# Side-chain swaps in a minibinder for phosphopantetheine adenylyltransferase

The starting design is a 90-residue helical minibinder that lays its first two helices against phosphopantetheine adenylyltransferase from an unclassified Sphingobacteriales bacterium. Every structure and effect here is predicted, with no input from binding measurements.

Target sequence: MTERIAVFPGSFDPITVGHIDLIERSLSIFDKVIVAIGINSQKQGYFPVDQRMKWLKELFGGNAQITVASYEGLTVDFCLQHNAKCIIRGVRNAADFDYERTIALLNTSMQSEVETILLPSAPQYSHISSTIVRELIRYKGNFSHLVPDCVTRDAT

Starting binder: SSNSKKLEAALMFVIRIAVKMLDRYRADDDDDDDDDVLDFARRLLEDVEEILDYAHNRLDKKGVEMLRAELKDVKKKFGISDDDLDDDDQ

The binder's L7, L11, V14, F40, L44 and I51 cover a helical stretch of the target that presents Y99, T102, L106 and M110. Its acidic tail reaches toward the target's R89 and R134. Each mutant is compared with the baseline, the best design so far, which begins as this one.

## D to V at position 87

What affinity change is expected from D to V at position 87? None to speak of. The aspartate, in the binder's fourth helix, forms a salt bridge with target R134, whereas uncharged valine only grazes R134, S11 and K43. The bridge seems dispensable, and the baseline stays.

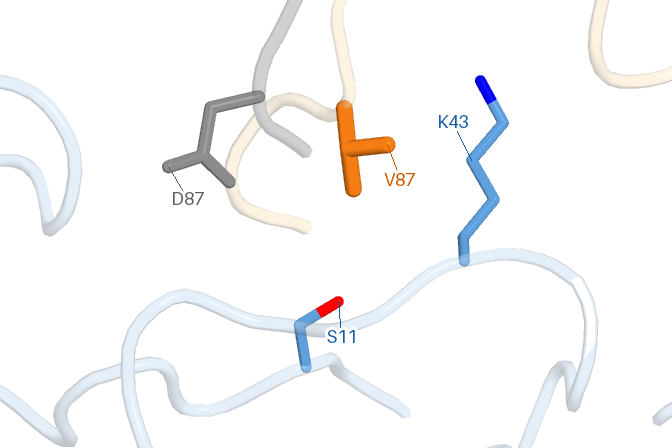
D to V at position 87 near target S11 and K43, with the old side chain overlaid in gray, the new one orange and target residues blue. Throughout, dashed lines are the polar contacts of just the one model drawn; the text counts only contacts that most of the models share.

## L to S at position 11, D to N at position 89

Imagine a mutant differing only by these two swaps: how would its affinity compare? It is predicted to be lower, so the baseline stays. In the baseline, the binder's L11 rests on target L106 from helix 1, and its tail residue D89 hydrogen-bonds to target H19 and S130. The mutant has no reliable pose. Losing a hydrophobic side chain or a charge could each be responsible.

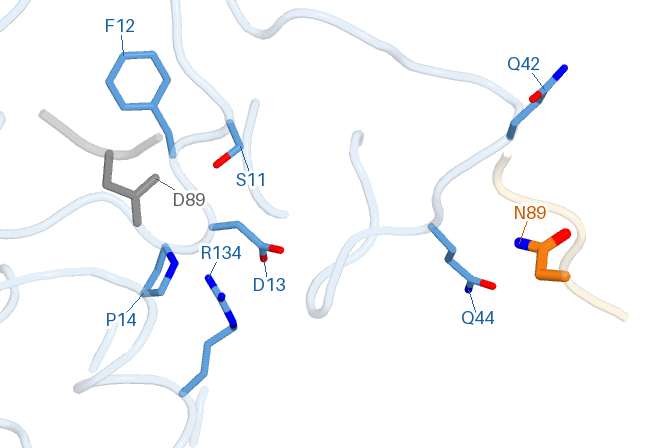
D to N at position 89, laid onto the earlier pose, with target S11, F12, D13, P14, Q42, Q44 and R134.

## D to M at position 47

Before it goes on an order sheet, does D to M at position 47 hurt binding? Yes, predicted binding suffers, and the swap is dropped. This helix 2 aspartate hydrogen-bonds to target Y99 and lies against Y99 and I103. With methionine, no dependable pose emerges. A longer, nonpolar side chain may fit poorly beside the tyrosine.

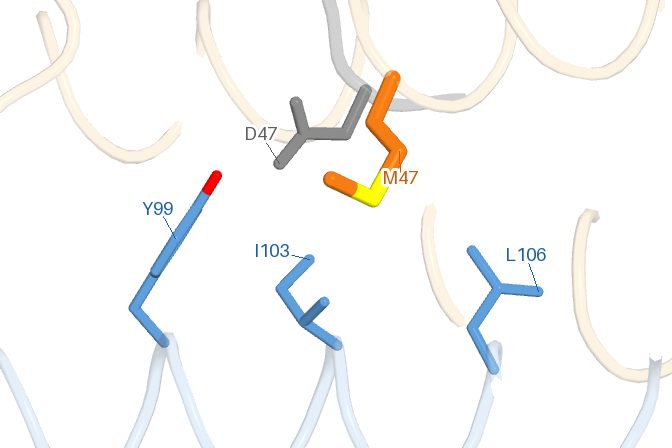
D to M at position 47, with target Y99, I103 and L106.

## A to E at position 10, D to E at position 53

Does this pair improve on the baseline? No, predicted binding is on a par, and neither swap is kept. The longer glutamates do reach further. In helix 1, E10 hydrogen-bonds to target S109, which alanine only brushed, and in helix 2, E53 settles against target Q42. Such polar contacts may merely replace contacts with water.

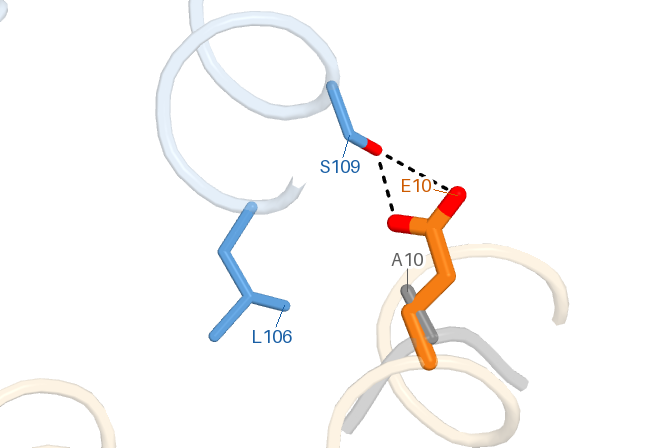
A to E at position 10, with target L106 and S109.

## L to I at position 44, D to S at position 47

How do these two helix 2 swaps rate for binding? Most likely neutral, by prediction, so the baseline stands. Isoleucine covers target Y99 and T102 as leucine does. Serine gives up the aspartate's packing but keeps the hydrogen bond to Y99, suggesting that a small polar group can serve at position 47 without a charge.

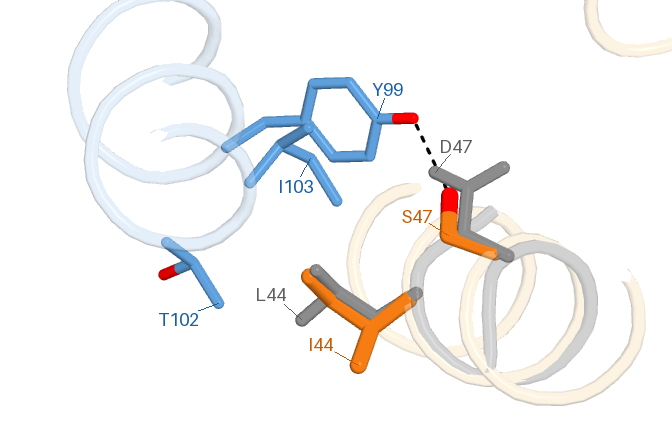
L to I at position 44 and D to S at position 47, with target Y99, T102 and I103.

## Y to F at position 54, L to N at position 85

Say we engineer in both: gain, loss or no real change? No real change is predicted, and the baseline holds. The helix 2 ring still lies on target G73 and L74 and adds N40 and E72, so its hydroxyl appears unnecessary. In helix 4, asparagine loses the leucine's faint contact with target K43.

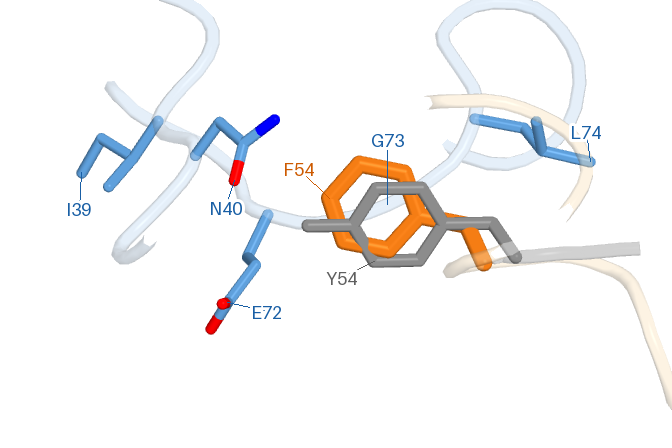
Y to F at position 54, with target I39, N40, E72, G73 and L74.

## L to V at position 85

What should L to V at position 85 do to affinity? Next to nothing is expected, and the baseline stays. The binder's leucine only skims target K43, and the shorter valine makes no lasting contact. There is apparently little here to lose.

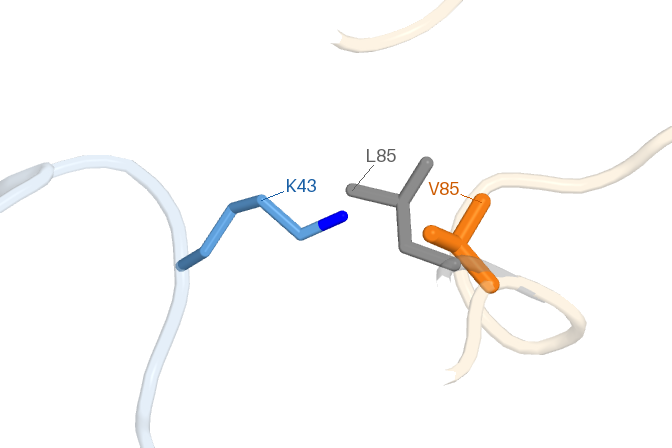
L to V at position 85, with target K43.

## D to R at position 39, Q to N at position 90

Picture the baseline with just these two swaps: how does affinity compare? It is predicted to be higher, and this mutant becomes the baseline.

The swapped residues' own contacts do not explain why. In helix 2, R39 sits near the like-charged target R92, where aspartate had no steady partner. The terminal N90 only brushes target G90, R92 and their neighbors, losing the glutamine's backbone hydrogen bond to G90. Elsewhere, binder F40 shifts from target D98 to A95 and D96, and binder L44 gains target I103. Better seating of helix 2 may be the cause, but neither swap can be credited alone.

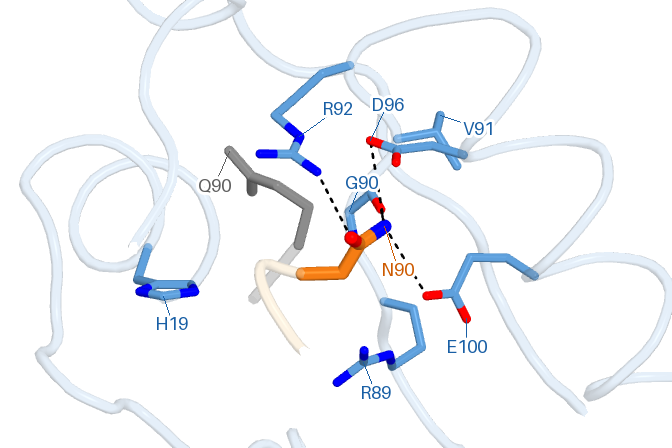
Q to N at position 90, with target H19, R89, G90, V91, R92, D96 and E100.

## E to G at position 46, N to E at position 90

Would ordering this pair cost any binding? No, it is predicted to be essentially neutral, and the baseline remains. Glycine removes helix 2's salt bridge to target K43, while glutamate at the tail's end touches the target as lightly as asparagine does. Another salt bridge looks optional.

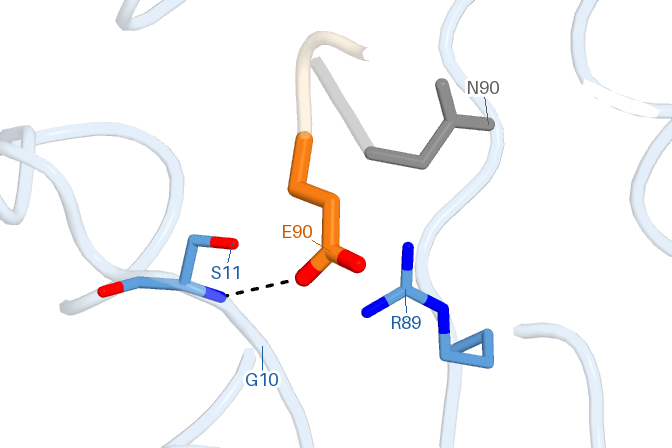
N to E at position 90, with the old binder overlaid on the new pose, and target G10, S11 and R89.

## I to V at position 51

Compared with the baseline, does I to V at position 51 improve binding? Yes, predicted binding improves, and the swap is carried forward. In helix 2, isoleucine contacts target L74, L106 and M110, while valine, one carbon smaller, keeps only M110. Binder D87 also regains its bridge to target R134. Trimming the side chain may let the helix settle more comfortably, though the contacts do not establish this.

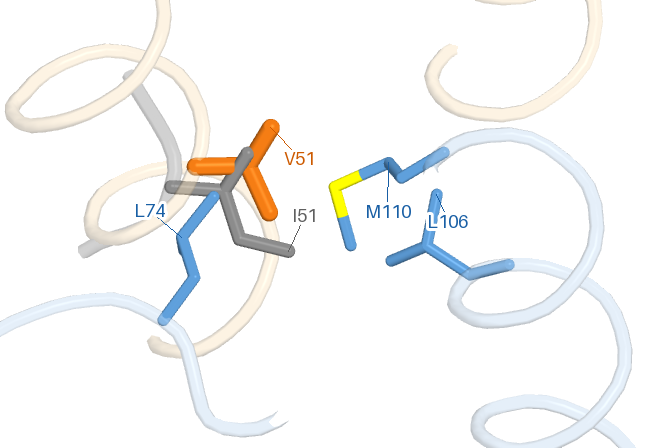
I to V at position 51, with target L74, L106 and M110.

## R to K at position 43, L to F at position 44

How should this helix 2 pair be rated? Neutral is the prediction, and the baseline is unchanged. Lysine still leans on target Y99 and avoids the arginine's closeness to the positive target R89. Phenylalanine covers the same target residues as leucine: Y99, T102 and I103. Binder V14 loses target T102, however, so small gains and losses may cancel.

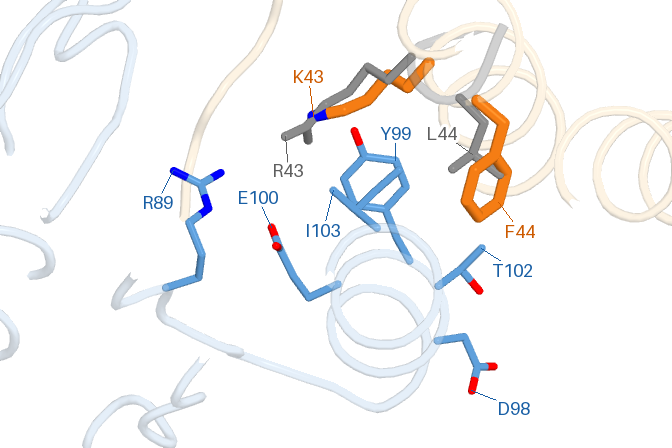
R to K at position 43 and L to F at position 44, with target R89, D98, Y99, E100, T102 and I103.

## F to Y at position 40, V to A at position 51

Suppose we build both into helix 2: does binding gain, lose or hold? It is predicted to hold, and neither swap is adopted. Tyrosine keeps the ring on target A95, D96 and Y99 and adds a hydrogen bond to D96. Alanine only grazes target M110, which valine contacts fully. The effects may offset each other, or both may be small.

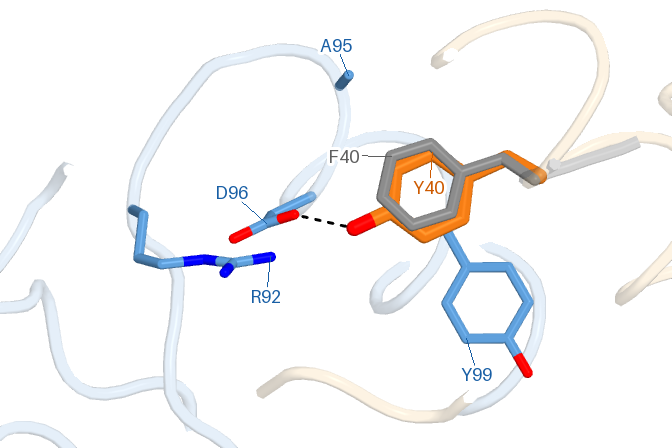
F to Y at position 40, with target R92, A95, D96 and Y99.

## N to Q at position 90

What change in affinity is expected from restoring this glutamine? Hardly any, so asparagine stays. In the current baseline's pose, binder N90 hydrogen-bonds to target G90, R92 and E100, whereas glutamine just brushes target R89. Shedding these bonds so cheaply suggests that the tail's end contributes little.

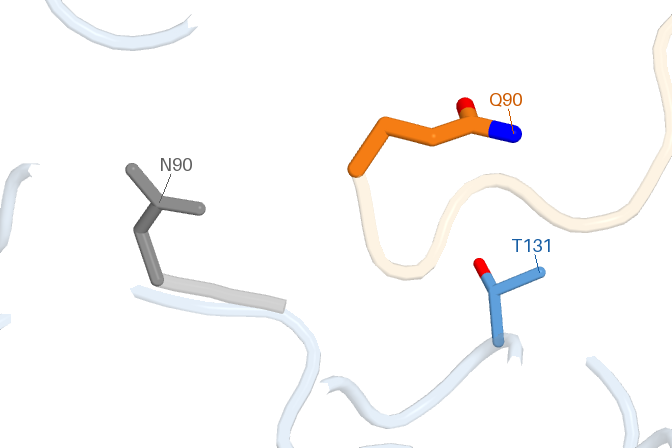
N to Q at position 90, with the old binder overlaid on the new pose, and target T131.

## L to R at position 7, I to V at position 17

Imagine changing only these two helix 1 residues: where does affinity land? Higher, by prediction, and the mutant becomes the baseline. Leucine simply rests on target M110, while arginine lies along S109 and M110 and hydrogen-bonds to their backbone. Its charged tip suits the free carbonyls typical of a helix's end. V17 sits on target T102, which isoleucine only skimmed, and binder A10 gains target L106. Either swap, or both, could account for the improvement.

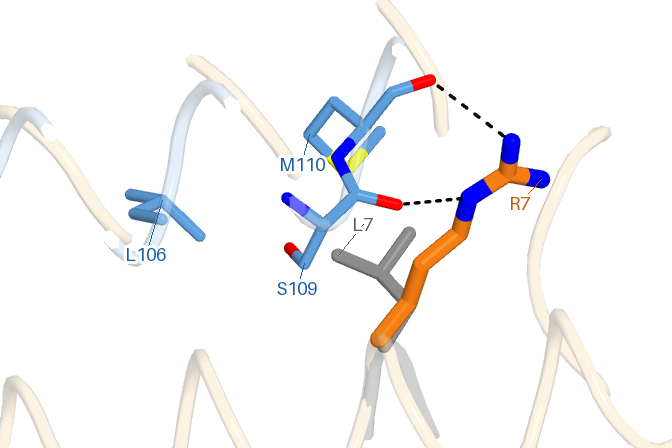
L to R at position 7, with target L106, S109 and M110.

## R to M at position 7, D to W at position 47

Before this pair is ordered, does it harm binding? Yes, predicted binding drops, and the baseline is retained. Methionine keeps contact with target M110 but cannot make the arginine's backbone hydrogen bonds. Tryptophan still hydrogen-bonds to target Y99 and spreads from I103 to L106. The lost bonds at position 7, extra bulk at position 47, or both may be at fault.

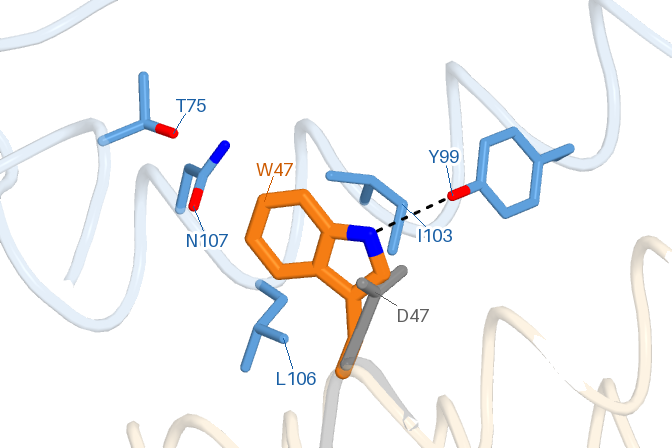
D to W at position 47, with target T75, Y99, I103, L106 and N107.

## V to T at position 14

Does V to T at position 14 improve binding over the baseline? No, predicted binding declines sharply, and valine stays. From helix 1, valine fits against target T102 and L106, whereas threonine loses T102 and only grazes L106. The two are similar in shape, so the likely problem is a hydroxyl replacing a methyl in a hydrophobic patch.

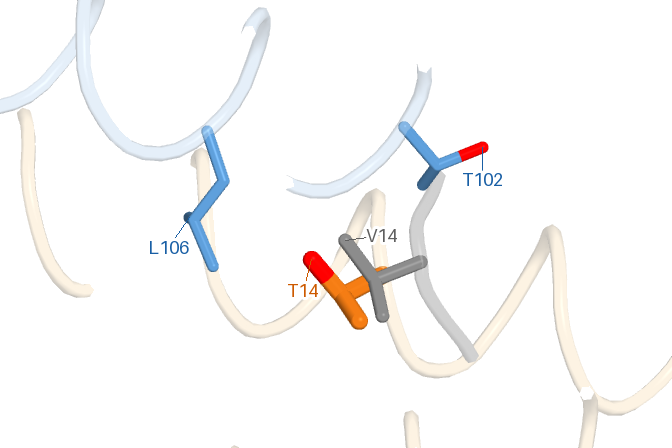
V to T at position 14, with target T102 and L106.

## What this target wants

The best design carries R7, V17, R39, V51 and N90. It has a confidently modelled interface and is predicted to bind far better than the start.

Final binder: SSNSKKREAALMFVIRVAVKMLDRYRADDDDDDDDDVLRFARRLLEDVEEVLDYAHNRLDKKGVEMLRAELKDVKKKFGISDDDLDDDDN

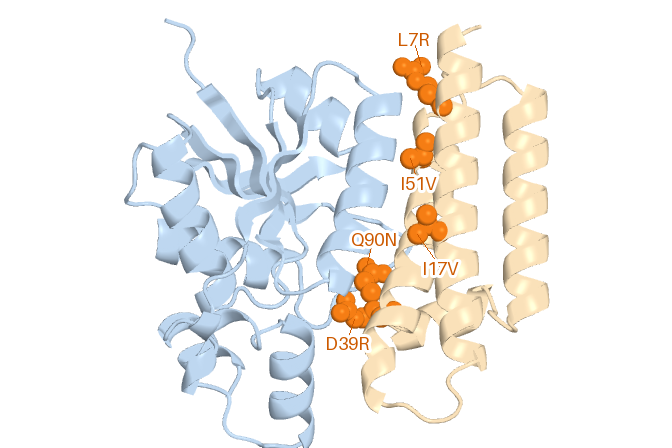
The final complex, with the target pale blue, the binder pale orange and side chains that differ from the start as orange spheres.

The predictions favor a hydrophobic face over target Y99, T102, I103, L106 and M110. Binder V14 has the clearest individual support, with A10, L11, F13 and V17 completing helix 1's share. On helix 2, they favor rings at positions 40 and 54, a hydrophobic residue at 44, and valine over isoleucine at 51.

Among polar contacts, the predictions favor a small hydrogen-bonding side chain at position 47, facing target Y99, and arginine at position 7, reaching the backbone of target S109 and M110. The arginine's support comes only from paired swaps, as does that for V17, R39 and N90.

The changes to avoid are polar groups at position 14 and perhaps 11, and large hydrophobic side chains at 47. Adding or removing outlying salt bridges and hydrogen bonds generally does little to predicted binding.